Tuning a nanobody against a Prochlorococcus thioredoxin family protein

An aspartate sits on a strand in the middle of this binding site, with lysines and greasy side chains nearby. It belongs to our target, a thioredoxin family protein from Prochlorococcus, and the binder facing it is a nanobody. All structures and binding outcomes here are computed, not measured.

Target: MNSEVLILYSRKGCCLCQTLEKKLSRICLDNLNPSIELTIVDIDSKTVSLDIQMKYTNEVPVIVLDSTRLLKKIELPRVSPRLKEDMLLSWIQKNLNILYKKV

Starting nanobody: QVQLQESGGGLVQPGGSLRLSCAASGFTFSDASMRWYRQAPGEEREFVAFITPDGGFTNYADSVKGRFTISRDNGKNTLYLQMNSLKPEDTAVYFCVATLLNEDASWGQGTQVTVSS

This is the structural model for those sequences.
Amino acid sequence: MNSEVLILYSRKGCCLCQTLEKKLSRICLDNLNPSIELTIVDIDSKTVSLDIQMKYTNEVPVIVLDSTRLLKKIELPRVSPRLKEDMLLSWIQKNLNILYKKV
Amino acid sequence: QVQLQESGGGLVQPGGSLRLSCAASGFTFSDASMRWYRQAPGEEREFVAFITPDGGFTNYADSVKGRFTISRDNGKNTLYLQMNSLKPEDTAVYFCVATLLNEDASWGQGTQVTVSS
Repeated sequence: MNSEVLILYSRKGCCLCQTLEKKLSRICLDNLNPSIELTIVDIDSKTVSLDIQMKYTNEVPVIVLDSTRLLKKIELPRVSPRLKEDMLLSWIQKNLNILYKKV
Repeated sequence: QVQLQESGGGLVQPGGSLRLSCAASGFTFSDASMRWYRQAPGEEREFVAFITPDGGFTNYADSVKGRFTISRDNGKNTLYLQMNSLKPEDTAVYFCVATLLNEDASWGQGTQVTVSS
């Protein structure tokens, strides 16, 4: 069962965030190993703690792997929002491979 | 520090329902991703359900889809699992699990659910 999640922390009015959101929604995350579900979190939402909002206020967009397989939440490195969709998919796969092989 | 205490387990007949609760303290509950796991005797721990910190996304193991519902109340620091249409194969100890960014997972003590005639 696919239970691996990427969380995109984002903010309204952030052009880099919007560009990355669009690319992420258009790529086929089912082609990743393991396949990944995407969810987007607005850091200014009332459901987000002040600690998280302050942590990411000048950092968005931030991608976090929320892994059932590892039982960990881990930030991925920053990715340029200007990467093409197929380069973004391979970049994600590379980082997943790194995280899942670390012991 | 992180404390998770499950409750609501018990003995129930097949087809019955139970609602599990997990009371959380010692951390900012609304920052945590929450999961339920279960473990039957002699088996490995098995993923049951997942919910994001804000409750906006949920996911389930295939074996429980349509029967179980995970939810959370961030105002009460409590995680829930509504279990309907229970089957004997749902018999297990159920664990509440919290993950915070860049930290090891924290596990509750577990609550026993037994589904038997």

Residues are numbered sequentially along each chain, not by an antibody scheme. Mutations are always in the binder, and each mutant is compared with its parent, the best design so far.

1. With p.Asn59Phe in CDR2, would the binder hold the target more firmly? Prediction: yes, more firmly. Asn59 hydrogen-bonds to the backbone of target Asn2, whereas the phenylalanine rests against target Asn2 and Ser3. Covering this loop with a ring seems worth more than one hydrogen bond. This mutant becomes the parent.

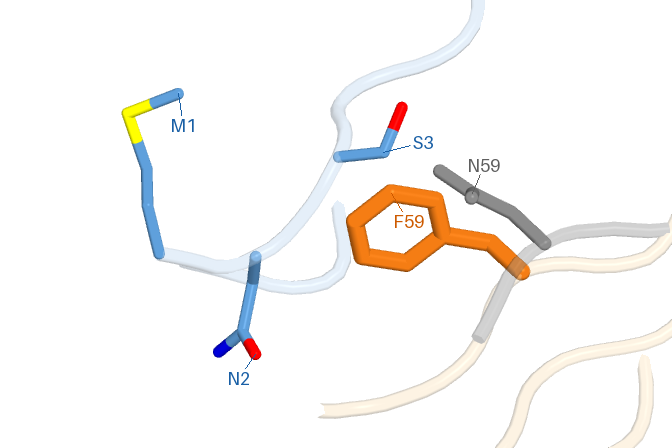
The p.Asn59Phe mutation beside target Met1, Asn2 and Ser3, with the old side chain gray, the new one orange and target residues blue. These views use one predicted model apiece and draw its polar contacts as dashes; the description keeps to bonds found in a majority of the models.

2. After p.Phe59Pro, p.Leu100Phe and p.Leu101Phe, is binding more or less avid? Prediction: less avid, it seems. In CDR3, Phe100 makes a backbone hydrogen bond with target Lys73, and Phe101 adds contact with target Tyr56. Proline, however, only grazes the loop that Phe59 covers, which may outweigh those gains. The parent stays.

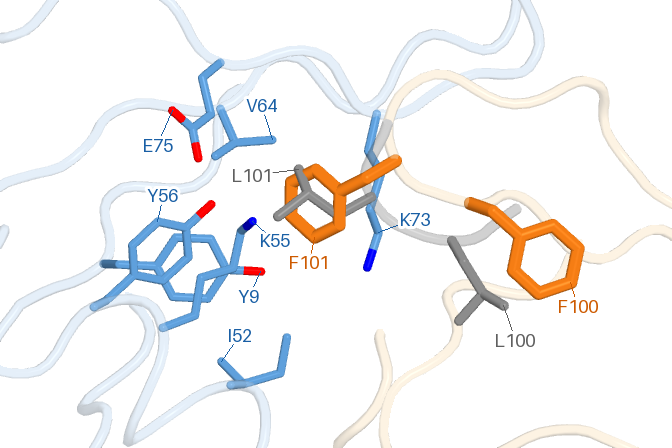
The p.Leu100Phe and p.Leu101Phe mutations near target Lys55, Tyr56, Val64 and Lys73.

3. If we make p.Asp31Ser, p.Arg35Tyr and p.Leu101Asp, do we lose affinity? Prediction: yes, it falls steeply. No reliable complex emerges. Tyrosine cannot reproduce the salt bridge from CDR1's Arg35 to target Asp66, and aspartate puts a charge where Leu101 meets target Val64. Either could be costly, and the mutant is dropped.

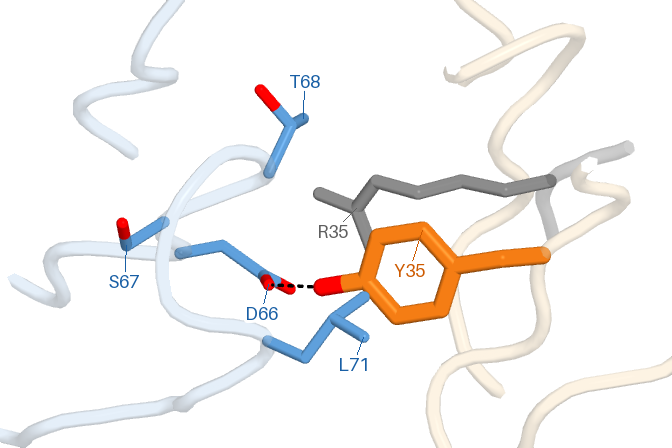
The p.Arg35Tyr mutation near target Asp66, Thr68 and Leu71.

4. Is it true that the mutant with p.Thr28Val, p.Arg35Lys and p.Phe57Tyr binds more poorly than the parent? Prediction: yes, far more poorly. Lys35 keeps the salt bridge to target Asp66 but loses arginine's hydrogen bond to target Thr68 and its contact with Leu71. The other two positions change little in their contacts, hinting that positive charge alone is not enough at 35. We keep the parent.

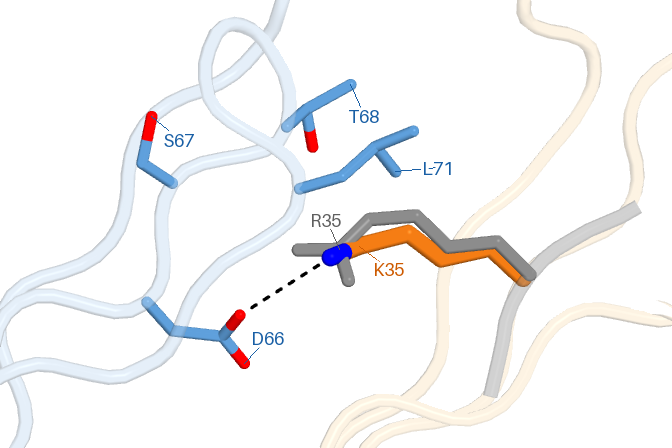
The p.Arg35Lys mutation near target Asp66, Thr68 and Leu71.

5. What does p.Asn102Tyr in CDR3 do to affinity? Prediction: nothing discernible. The backbone hydrogen bond to target Lys73 survives, and the ring adds contact with target Ile74 and Glu75. Meanwhile binder Leu101 slips off target Val64, perhaps cancelling the gain. The parent stands.

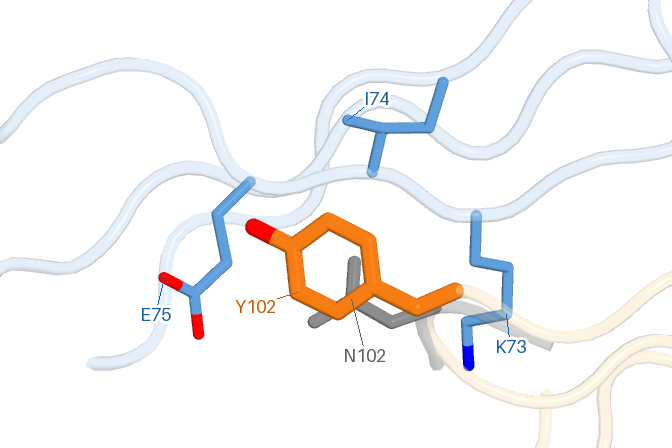
The p.Asn102Tyr mutation beside target Lys73, Ile74 and Glu75.

6. Would p.Ala105Trp in CDR3 give a firmer hold? Prediction: no, a much weaker one. Ala105 lies against target Leu71, and with tryptophan the complex cannot be modelled confidently. There is probably no room for so large a ring, and it is not retained.

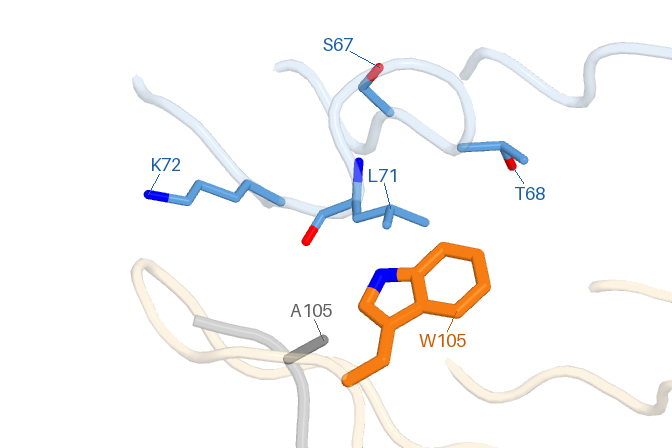
The p.Ala105Trp mutation near target Leu71 and Lys72.

7. Do p.Phe50Tyr, p.Asp54Thr and p.Leu100Glu make binding more or less avid? Prediction: apparently neither. In CDR2, Tyr50 preserves the ring's contacts with target Val5 and Asp66 and adds a hydrogen bond to the latter. Position 54 trades target Thr47 for Val41, while 100 still just brushes target Lys73. With no net gain, the parent stays.

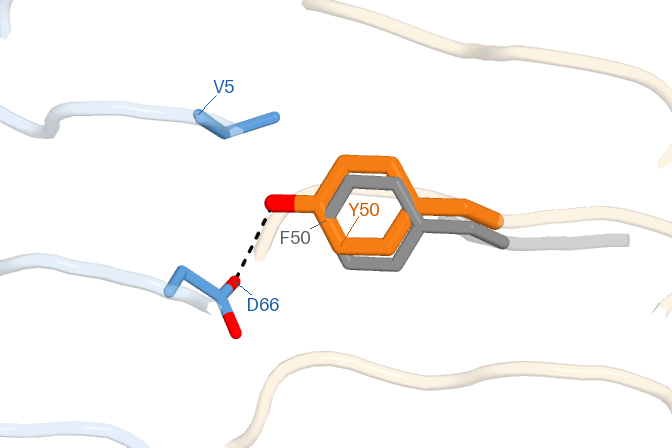
The p.Phe50Tyr mutation beside target Val5 and Asp66.

8. Does p.Phe57Leu in CDR2 cost affinity? Prediction: no, we gain it. Phe57 covers target Val5, Glu37 and Thr39, while leucine keeps only Val5. Binder Phe59 now reaches target Val5 and Glu37, so the smaller side chain may let its neighbour settle in. This is the new parent.

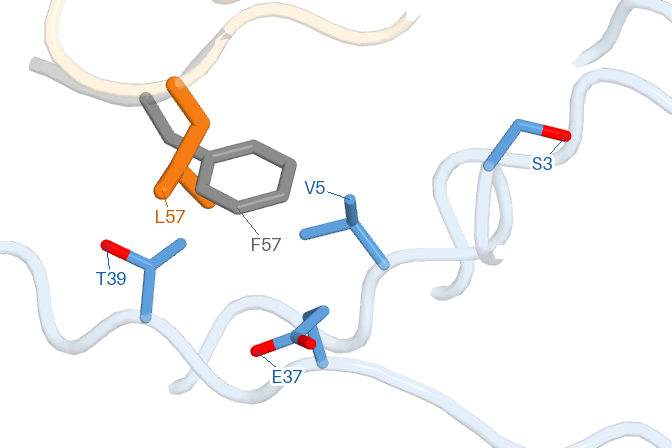
The p.Phe57Leu mutation near target Ser3, Val5, Glu37 and Thr39.

9. A colleague suspects that p.Ala105Ile weakens binding; does it? Prediction: yes, greatly. Isoleucine still touches target Leu71, but binder Arg35 and Val97 lose that residue, and binder Asp104 loses its salt bridge to target Lys72. As with tryptophan, bulk here appears to disturb the fit. Alanine stays.

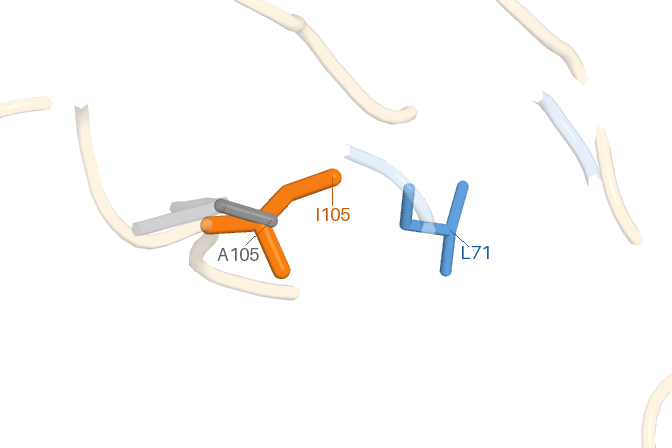
The p.Ala105Ile mutation beside target Leu71.

10. How do p.Gly56Leu, p.Phe59Asn and p.Leu100Gln affect affinity? Prediction: it decreases. Asn59 recovers its hydrogen bond to the backbone of target Asn2 but gives up the ring's contacts with target Val5 and Glu37. Positions 56 and 100 hardly engage the target, so the missing ring is the likeliest cause. The parent is unchanged.

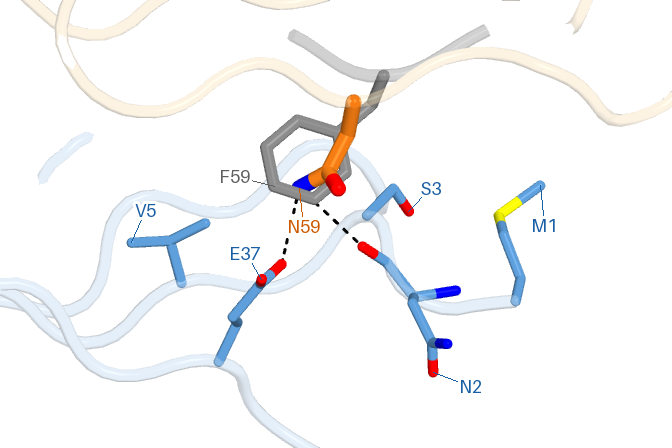
The p.Phe59Asn mutation near target Asn2, Ser3, Val5 and Glu37.

11. Had the binder carried p.Pro53Asp, p.Thr99Ile and p.Asn102Gly, would it hold on more firmly? Prediction: yes, it would. In CDR2, Asp53 turns a glancing contact with target Lys73 into a salt bridge, despite lying near the like-charged target Asp66. In CDR3, Ile99 extends threonine's contact with target Leu71 to Lys72 and Lys73, whose long stems suit a greasy partner. Gly102 keeps the backbone hydrogen bond. The credit cannot be divided, and all three enter the parent.

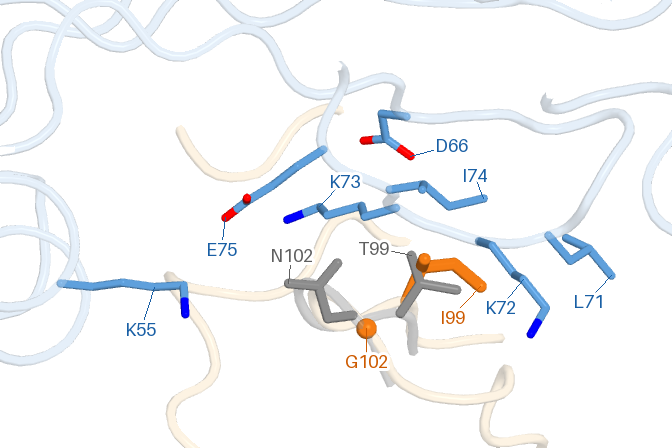
The p.Thr99Ile and p.Asn102Gly mutations near target Leu71, Lys72 and Lys73.

12. After p.Arg35Leu, is binding more or less avid? Prediction: much less avid, it seems. Leucine touches target Thr68 and Leu71 but forms neither the salt bridge to Asp66 nor the hydrogen bond to Thr68. As a lone mutation, it points squarely to the value of arginine, which we keep.

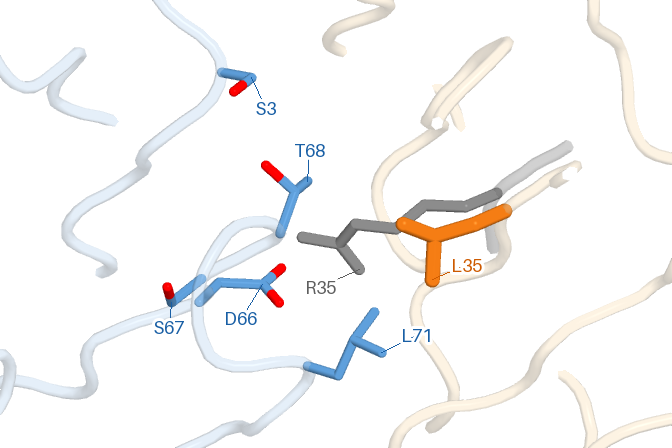
The p.Arg35Leu mutation near target Asp66, Thr68 and Leu71.

13. If we make p.Thr28Asn, p.Phe59Glu and p.Leu100Asp, do we lose affinity? Prediction: yes, it falls. CDR1's Asn28 gains a hydrogen bond to target Asp51, and 100 remains peripheral. Glu59, though, replaces a well-seated ring with a negative charge near target Glu37, where repulsion is plausible. The mutant is set aside.

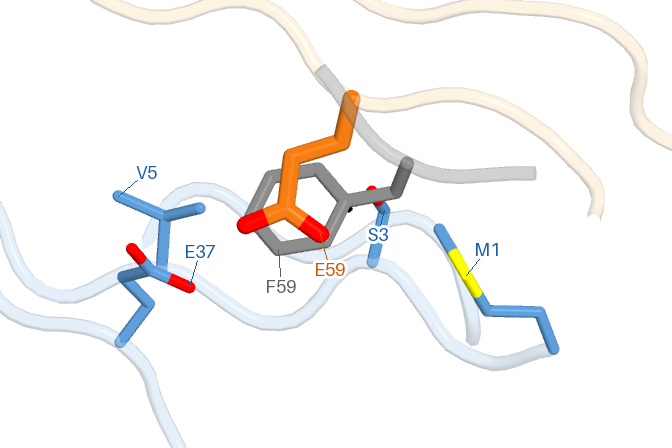
The p.Phe59Glu mutation near target Ser3, Val5 and Glu37.

14. Is it true that p.Asp31Ser, p.Phe59Asn and p.Gly102Asn together bind more poorly? Prediction: yes, they do. CDR1's Ser31 keeps the hydrogen bond to target Ser49 and removes a like-charge pairing with target Asp51, while Asn102 preserves the backbone bond. The loss probably comes from Asn59 giving up the ring's contacts with target Ser3, Val5 and Glu37. The parent stays.

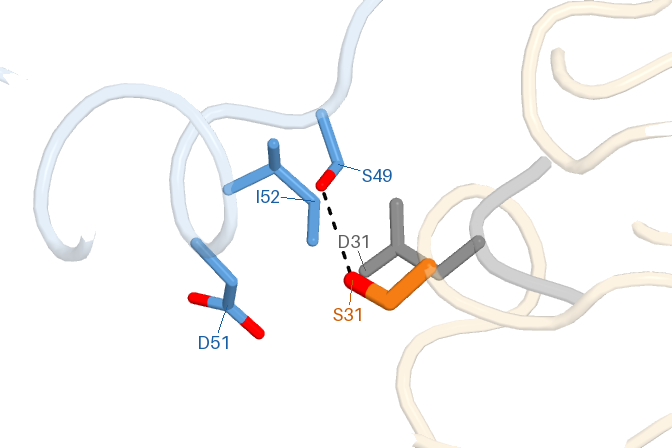
The p.Asp31Ser mutation beside target Ser49, Asp51 and Ile52.

15. What is the effect of p.Arg35Met on affinity? Prediction: a large decrease. Methionine is long and flexible and reaches target Thr68 and Leu71, but the salt bridge to Asp66 and hydrogen bond to Thr68 are gone. Length apparently cannot replace those polar bonds, so arginine remains.

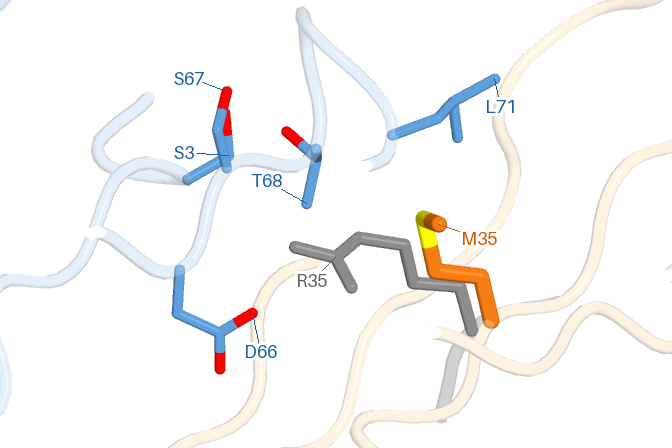
The p.Arg35Met mutation near target Asp66, Thr68 and Leu71.

16. Would p.Leu101Val in CDR3 give a firmer hold? Prediction: no, about as firm as before. The shorter valine keeps target Lys73 but loses Lys55 and Val64, while binder Ala105 regains target Leu71. Leucine's extra reach seems dispensable, though the parent retains it.

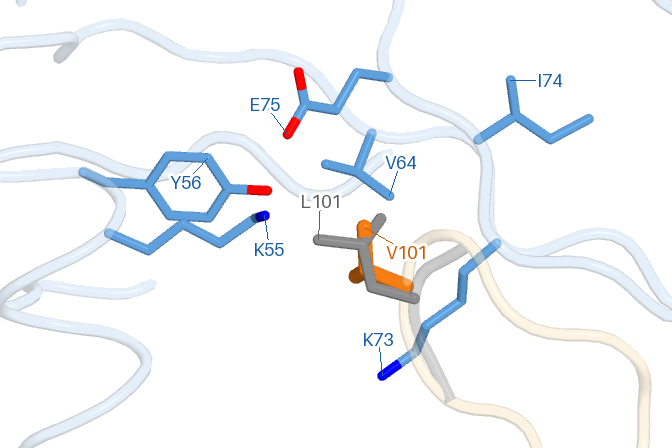
The p.Leu101Val mutation near target Lys55, Val64 and Lys73.

17. After p.Thr28Ser, p.Ser33Asp and p.Leu100Tyr, is binding more or less avid? Prediction: far less avid, it seems. No dependable pose is found. In the parent, CDR1's Ser33 hydrogen-bonds to target Asp66, so aspartate there would set acid against acid. That is a likely cause, though not an isolated one, and the mutant is discarded.

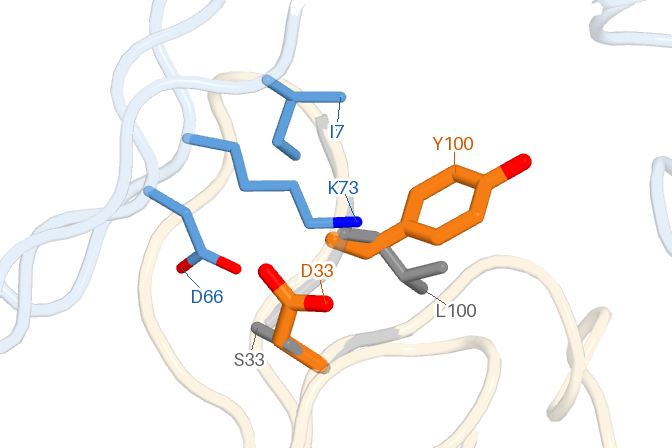
The p.Ser33Asp and p.Leu100Tyr mutations, laid onto the parent's pose, near target Ile7, Asp66 and Lys73.

The best design overall is mutant 11, carrying p.Pro53Asp, p.Phe57Leu, p.Asn59Phe, p.Thr99Ile and p.Asn102Gly. Its interface is modelled with confidence, and it is predicted to bind far better than the starting nanobody.

Final nanobody: QVQLQESGGGLVQPGGSLRLSCAASGFTFSDASMRWYRQAPGEEREFVAFITDDGGLTFYADSVKGRFTISRDNGKNTLYLQMNSLKPEDTAVYFCVAILLGEDASWGQGTQVTVSS

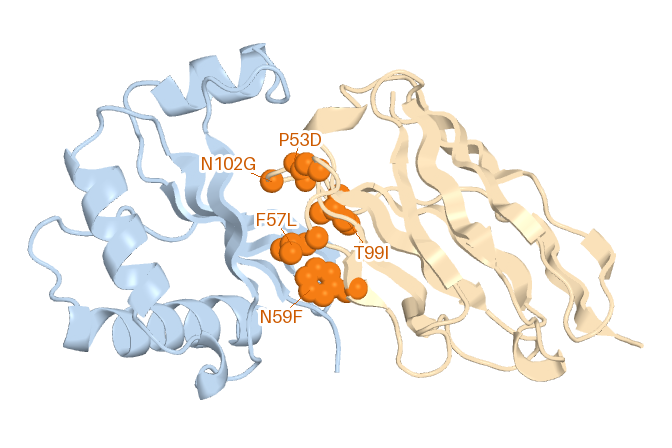
The whole final complex, with the target pale blue, the binder pale orange and side chains that differ from the start shown as orange spheres.

So what does this target want? At its Asp66 and Thr68, the predictions favor arginine at binder position 35, which supplies both charge and a hydrogen bond, with Ser33 alongside. Over target Ser3, Val5 and Glu37, they favor an aromatic ring at 59 next to the smaller leucine at 57.

Along target Leu71 to Lys73, the favored arrangement has a small alanine at 105, acids at 53 and 104 to meet the lysines, isoleucine at 99 and a backbone hydrogen bond from 102. Asp53, Ile99 and Gly102 are supported only as a set. Leucine or valine serves at 101, and tyrosine is tolerated at 102.

The predictions argue against replacing Arg35 or enlarging Ala105. Less certainly, since the evidence comes from combined mutations, they also argue against an acid at 33, 59 or 101.